# Nanobody variants against a Coccomyxa UPF0235 protein

The target was the probable UPF0235 protein C15orf40 homolog from Coccomyxa.

Target sequence: MKSSRDNTQKRETQTTRGLPPYLRHLSGDSISIAVNVKPGSKVNNITVNKELVSLAISAPAREGEANASAASFLADVFGVKKRQVELSVGSKCREKVFKIYGLNSEQAMESLKQASCQP

Starting nanobody, numbered sequentially: QVQLQESGGGLVQAGGSLRLSCAVSGSISSFLALGWYRQAPGKQREFVASIIRRRLTEYRDSVKGRFTISRDNAKNTVYLQMNSLKPEDTAVYYCNAIKADEDDIFEYYTYWGQGTQVTVSS

This is the structural model for those sequences.
């Protein structure tokens, strides 16, 4: 896919089909994903809608435990190792951004679609 | 139809500051994310900054601490405050906006402005 989107000399606003607002390609095989983390749930769960991805995490509301559990759960969802998932933004907030290495945006979208269709 | 118009670019000496603006036609609140990308000659367009769901901000590592993205809903405008500018920040800066499809939760549209030139001299 060309990043230049047609011709850079065009003067009109251009529209392309793209990624969701919560998912962004970084470089190489890496992405960032923005999620809302809710600790203290009975089970781990992921919910995807038009605006956001929500993680229900069974870990306590302690910041470090919820962050680690969310990273581990994301690794499971995306089929990557825990060390490939890094918290980038929102250590003390429910809204967080994680970087995931070794995963491109197409693979990430596929995993999210599968997770949203689980029985 | 959505239109994005960037302004505020120009020539500035290293260490200086510029504030880019992006005027958005219609309501800025209808977009799920707003952001800035840049492209230097002969290079691919690269991410600079975004504001997601009104307050979650994300930055390219090389601009963290120097650049700040913000929005003014009343003026339907997105800003990029650029401080401590370096020659490597020289590029055409593009505003973008993301809107969701009404029916498909995995379909999104990205709108792009025409760009504004930022040149940082030594």
């Amino acid at each position: 896919m060309k990043s230049s989107r047609d011709n850079t000399q065009k003067r009109e606003t251009q529209t392309t089909r793209g990624l969701p607002p919560y998912l962004r390609h970084l470089s190489g095989d890496s992405i960032s994903i923005a999620v809302n983390v809710k600790p203290g749930s009975k089970v781990n769960n992921i919910t995807v809608n038009k605006e956001l991805v929500s993680l229900a995490i069974s870990a306590p509301a302690r910041e470090g435990e919820a962050n680690a559990s969310a990273a581990s759960f994301l690794a499971d969802v995306f089929g990557v190792k825990k060390r490939q998932v890094e918290l980038s933004v929102g250590s003390k907030c429910r809204e967080k951004v994680f970087k995931i290495y070794g995963l491109n945006s197409e693979q990430a979208m596929e995993s999210l679609k599968q997770a949203s269709c689980q029985p | 139809q959505v239109q994005l118009q960037e302004s505020g670019g120009g020539l500035v000496q290293a260490g200086g500051s510029l504030r880019l603006s992006c005027a958005v036609s219609g309501s800025i609140s209808s977009f799920l994310a707003l952001g800035w990308y840049r492209q230097a000659p002969g290079k691919q367009r690269e991410f600079v900054a975004s504001i997601i769901r009104r307050r979650l901000t994300e930055y390219r590592d090389s601009v963290k601490g120097r650049f700040t993205i913000s929005r003014d809903n009343a003026k339907n405008t997105v800003y990029l405050q650029m401080n401590s500018l370096k020659p490597e920040d020289t590029a055409v800066y593009y505003c973008n906006a993301i809107k969701a499809d009404e029916d498909d939760i995995f379909e999104y549209y990205t709108y792009w402005g025409q760009g504004t030139q930022v040149t940082v001299s030594s």

All structures, and all judgments of whether binding rose, fell or held, were computed rather than measured.

## CDR contacts with the target's loops, strands and helix

The first variant was L32F/T57E. In CDR1, L32 had rested against target P21 and E51, while T57 in CDR2 grazed target V89. The predicted grip loosened greatly, and the starting nanobody remained the working design. No reliable complex emerged, leaving it unclear whether the added bulk or the charge was responsible.

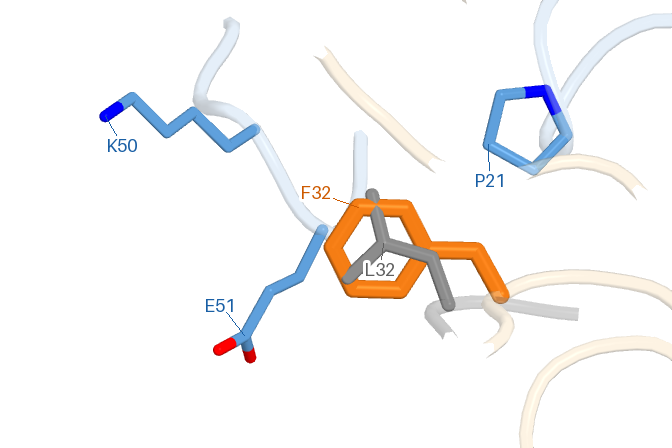
L32F near target P21, K50 and E51, with the old side chain gray, the new one orange and target residues blue. Here and below, any dashes link polar atoms that lie close in one sampled model; only those that persist from model to model count as bonds in the text.

R55Y/Y108K replaced a CDR2 salt bridge to target E95 and a CDR3 ring lying against target L19, P20, P21 and K50. Predicted binding was greatly diminished. The binder could not be placed with confidence; lysine probably suited the proline-rich surface poorly, though the bridging charge was also gone.

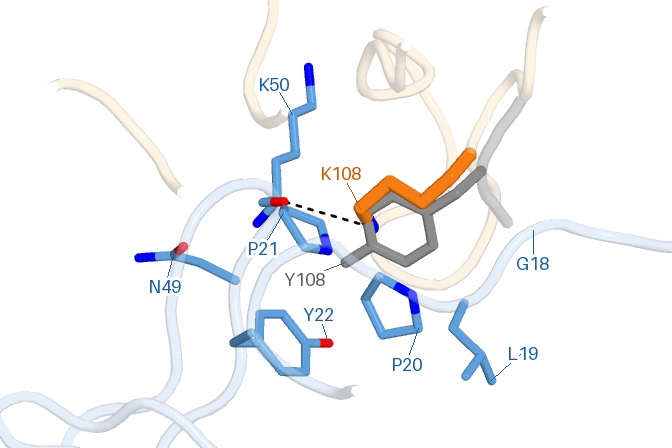
Y108K beside target G18–Y22, N49 and K50.

L32K/F106E put charges at the contact with target P21 and E51 and at F106, which had nestled among target V48, M109, L112 and K113. The computed call was that binding was far down. No dependable pose resulted, plausibly because burying glutamate in a largely hydrophobic site is costly.

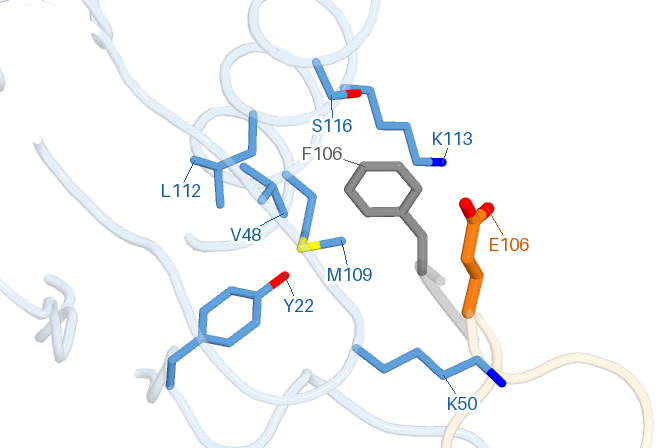
F106E, laid onto the earlier design's pose, near target V48, M109, L112 and K113.

Y108K/T110D changed the ring on the target's proline loop and T110, whose backbone hydrogen-bonded to target T16. The modelled interface was much less stable. Its geometry was uncertain, as with the earlier Y108K variant, which cast suspicion on the shared lysine.

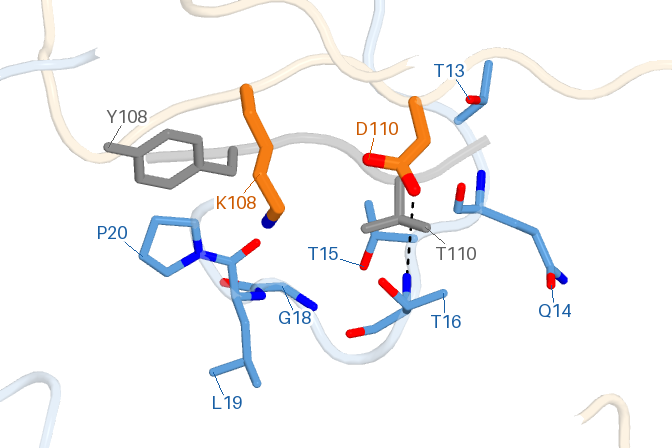
Y108K/T110D beside target T13–T16 and G18–P20.

T57I/Y108F altered the light contact with target V89 and removed the Y108 hydroxyl; that tyrosine had hydrogen-bonded to the target K50 backbone. The binder was predicted to bind more readily and became the working design. F108 lost that bond but retained the ring contacts and a backbone bond to target G18, so the hydroxyl appeared dispensable. I57 made no lasting contact, and binder Y109 reached target R17. The source of the gain was unclear.

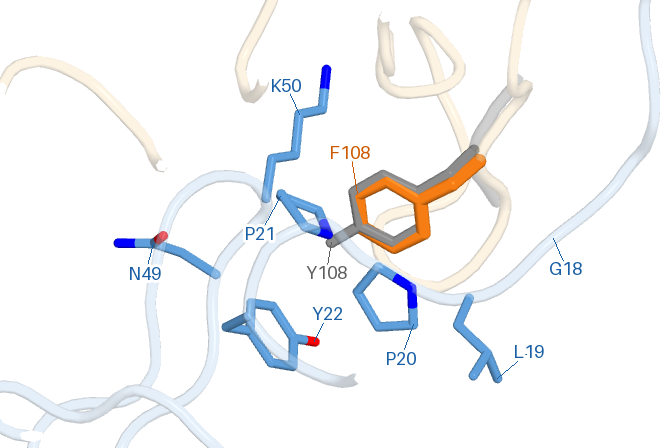
Y108F beside target G18–Y22, N49 and K50.

F108I/Y111H exchanged two CDR3 rings, one on the proline loop and one against target T13 and T15. The variant was predicted to perform worse than the working design. H111 hydrogen-bonded to target T15, but I108 lost target P21 and K50, suggesting that a branched side chain could not span the surface covered by the ring.

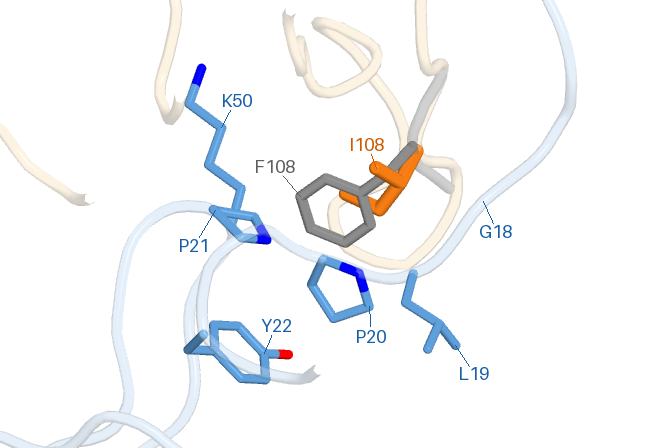
F108I beside target G18–Y22 and K50.

L32V/F108I shortened both side chains, each of which had touched target P21. The predicted grip loosened. V32 added target K50, but I108 again missed target P21 and K50, and binder R53 lost a salt bridge to target E95. The repeated result pointed toward isoleucine, without isolating it.

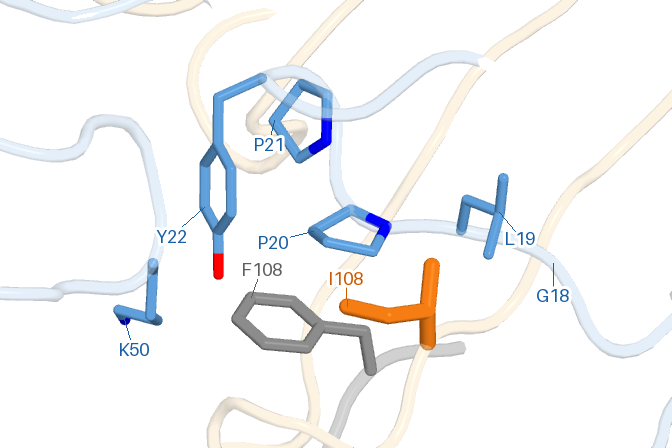
F108I, from the L32V/F108I variant, beside target G18–Y22 and K50.

F106W/T110Y enlarged F106, set against target V48 and the helix residues M109, L112, K113 and S116, and T110, which had bonded only through its backbone to target T16. Predicted binding was greatly enhanced, and both swaps entered the working design. W106 met the same partners, perhaps covering them more fully. Y110 kept its backbone bond, added contact with target G18 and L19, and hydrogen-bonded to the L19 backbone. Binder Y37 also gained a hydrogen bond to target R24. Either larger ring may have contributed.

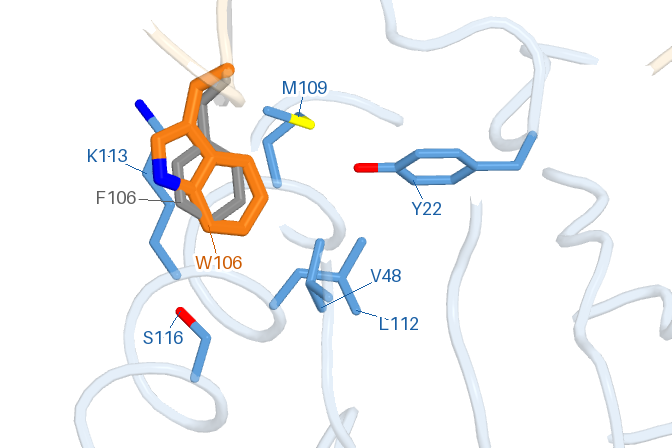
F106W among target Y22, V48, M109, L112, K113 and S116.

## CDR2 and CDR3 around target P21, R24 and T15

In L32S/R53K/E58D, L32 had touched target P21 and E51; R53 had contacted target E51 and L52 and paired with E95; and E58 had met target S32 and V97. The computed call was that binding was about flat, so the working design stood. S32 of the binder only brushed the target, while K53 formed a salt bridge with target E51 and D58 with target R24. These pairings may have offset the lost contacts.

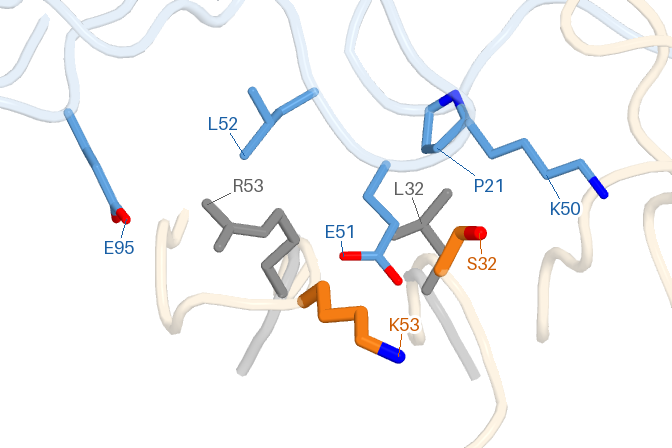
R53K and L32S near target P21, K50, E51, L52 and E95.

S50T/I52F/Y111N changed a hydrogen bond to target R24, glancing contacts with target P21, Y22 and A34, and a ring against target T15, respectively. The modelled interface was more stable, and all three swaps were carried forward. F52 settled against target P21 and Y22, N111 hydrogen-bonded to target T15, and T50 merely skimmed target R24. Binder R54 took over the contacts of R53 with target E51, L52 and E95. Fuller coverage of the proline loop was one plausible cause.

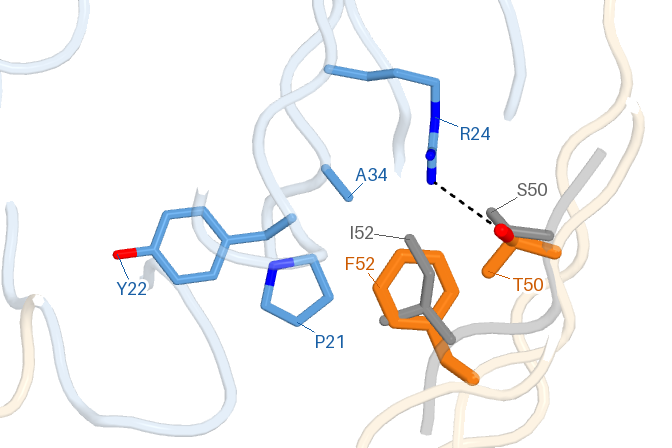
I52F and S50T near target P21, Y22, R24 and A34.

E102Q/F108E/N111Q affected a backbone hydrogen bond involving target K50, the ring on the proline loop and the bond to target T15. The binder was predicted to bind far less readily. No trustworthy complex was obtained. Glutamate at 108 was the likeliest cause, being the least conservative swap and again placing charge on a nonpolar surface.

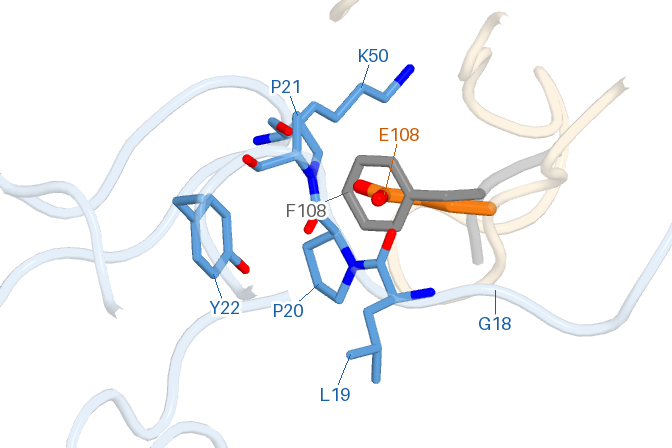
F108E beside target G18–Y22 and K50.

Y110K/N111H replaced the ring against target G18 and L19 and the amide bonded to target T15. The variant was predicted to perform worse than the working design. H111 maintained the T15 bond and K110 the backbone bond to target T16, but all contact from 110 to target L19 disappeared, which probably explained the decline.

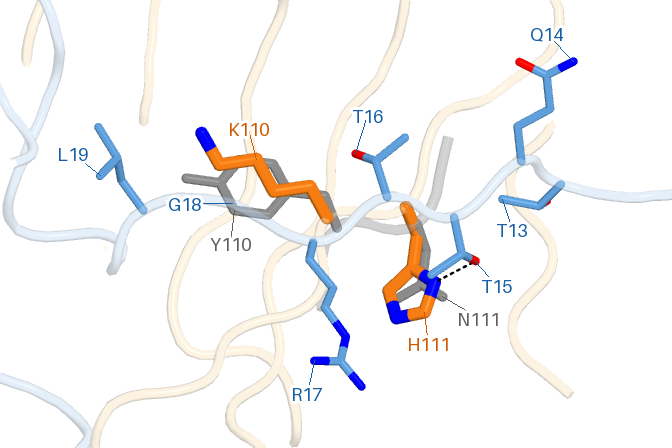
Y110K/N111H along target T13–L19.

F52I/E58A removed the ring against target P21 and Y22 and a glutamate that now paired with target R24 and touched V97. The predicted grip loosened. I52 made only marginal contact and A58 none that persisted, so either the lost ring or the lost salt bridge could have mattered.

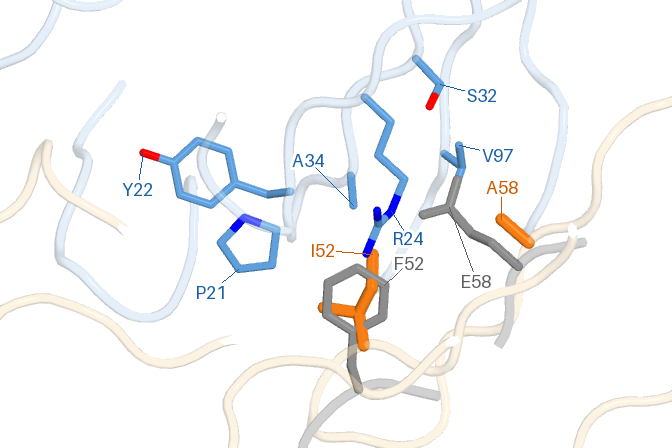
F52I/E58A near target P21, Y22, R24, S32, A34 and V97.

F52Y/E107P added a hydroxyl to that same ring and replaced a CDR3 glutamate that had just reached target R17. Predicted binding was greatly diminished. Y52 lost target Y22 but hydrogen-bonded to target R24 and the P21 backbone, while P107 leaned on target R17. These contacts did not explain so large a drop; proline may have strained the loop between W106 and F108.

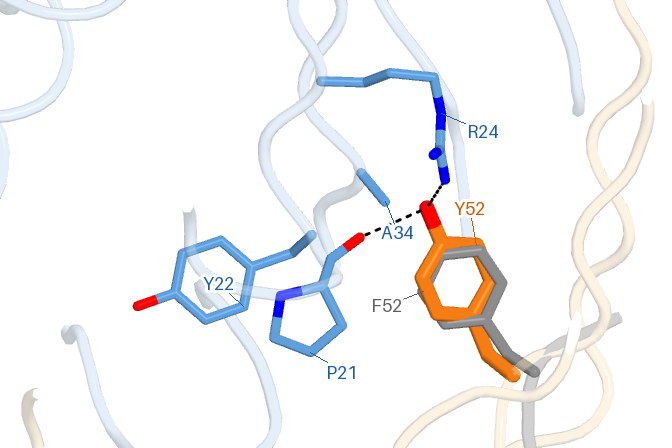
F52Y near target P21, Y22, R24 and A34.

## CDR3 and CDR1 beside target K50

E102D/F108D shortened E102, which had a backbone hydrogen bond with target K50, and replaced the ring covering target L19–P21 and K50. The computed call was that binding was far down. The binder shifted, neither aspartate held a stable contact, and binder W106 lost target L112. This suggested that the ring helped fix the whole pose.

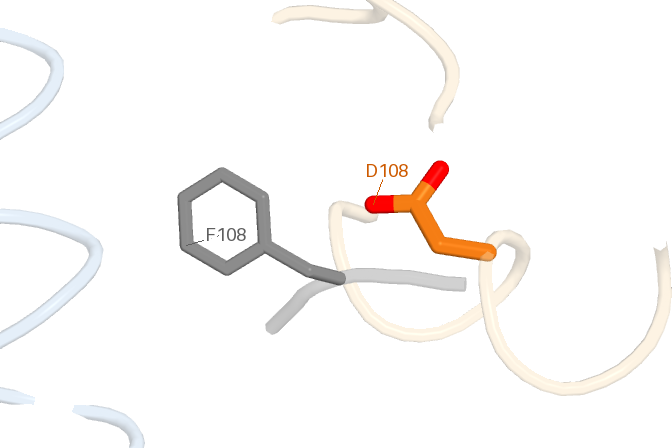
F108D, with the old binder laid onto the new pose and no target residue close enough to draw.

L32D/F108W placed an acid where leucine had touched target P21 and E51, and enlarged the ring on the proline loop. The modelled interface was less stable. W108 retained target L19–P21 but lost K50, as did binder D101, and D32 only grazed target K50. The indole may have been too large, or target E51 may have repelled the aspartate.

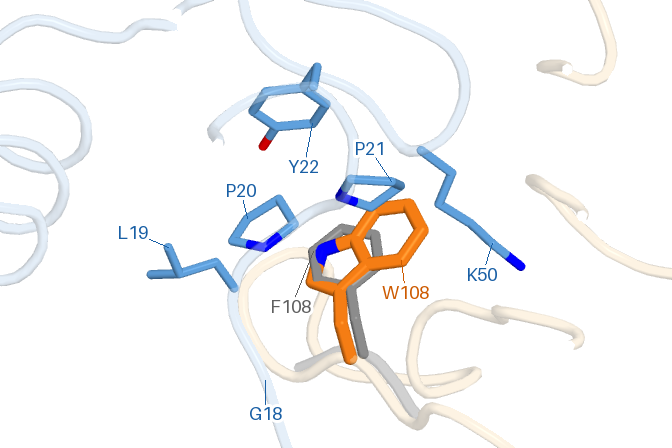
F108W beside target G18–Y22 and K50.

## What the predictions favored

The best design carried S50T/I52F/T57I/F106W/Y108F/T110Y/Y111N. It had a confidently modelled interface and was predicted to bind far better than the start.

Final sequence: QVQLQESGGGLVQAGGSLRLSCAVSGSISSFLALGWYRQAPGKQREFVATIFRRRLIEYRDSVKGRFTISRDNAKNTVYLQMNSLKPEDTAVYYCNAIKADEDDIWEFYYNWGQGTQVTVSS

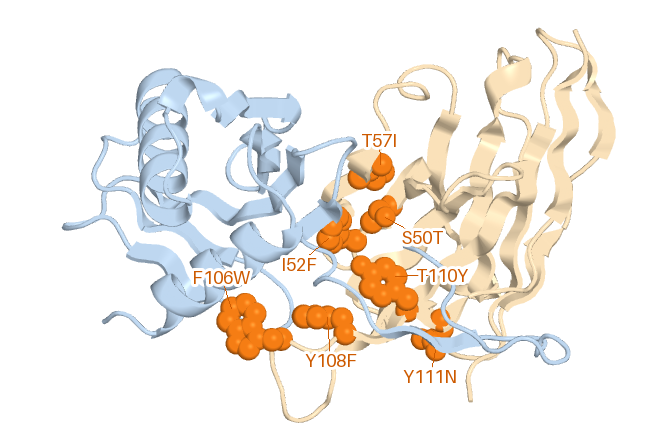
The final complex, with the target pale blue, the binder pale orange and side chains differing from the start as orange spheres.

The predictions favored aromatic coverage of the target's nonpolar surfaces, although no swap was tested alone. Binder position 108 was best served by phenylalanine spanning target L19–P21 and K50. Tryptophan suited 106 against target V48 and the helix, tyrosine suited 110 beside target G18 and L19, and phenylalanine suited 52 against target P21 and Y22.

Around these rings, the favored design kept backbone bonds from binder 108, 110 and 112 to target G18, T16 and Q14. It also had an acid at 58 facing target R24, CDR2 arginines facing target E51 and E95, and asparagine at 111 bonded to target T15.

The predictions most consistently disfavored variants with a charge at 108, and less severely those with isoleucine or tryptophan there. Charges at 32, 106 or 110, and the F52Y/E107P pair, also appeared only in variants with weaker predicted binding.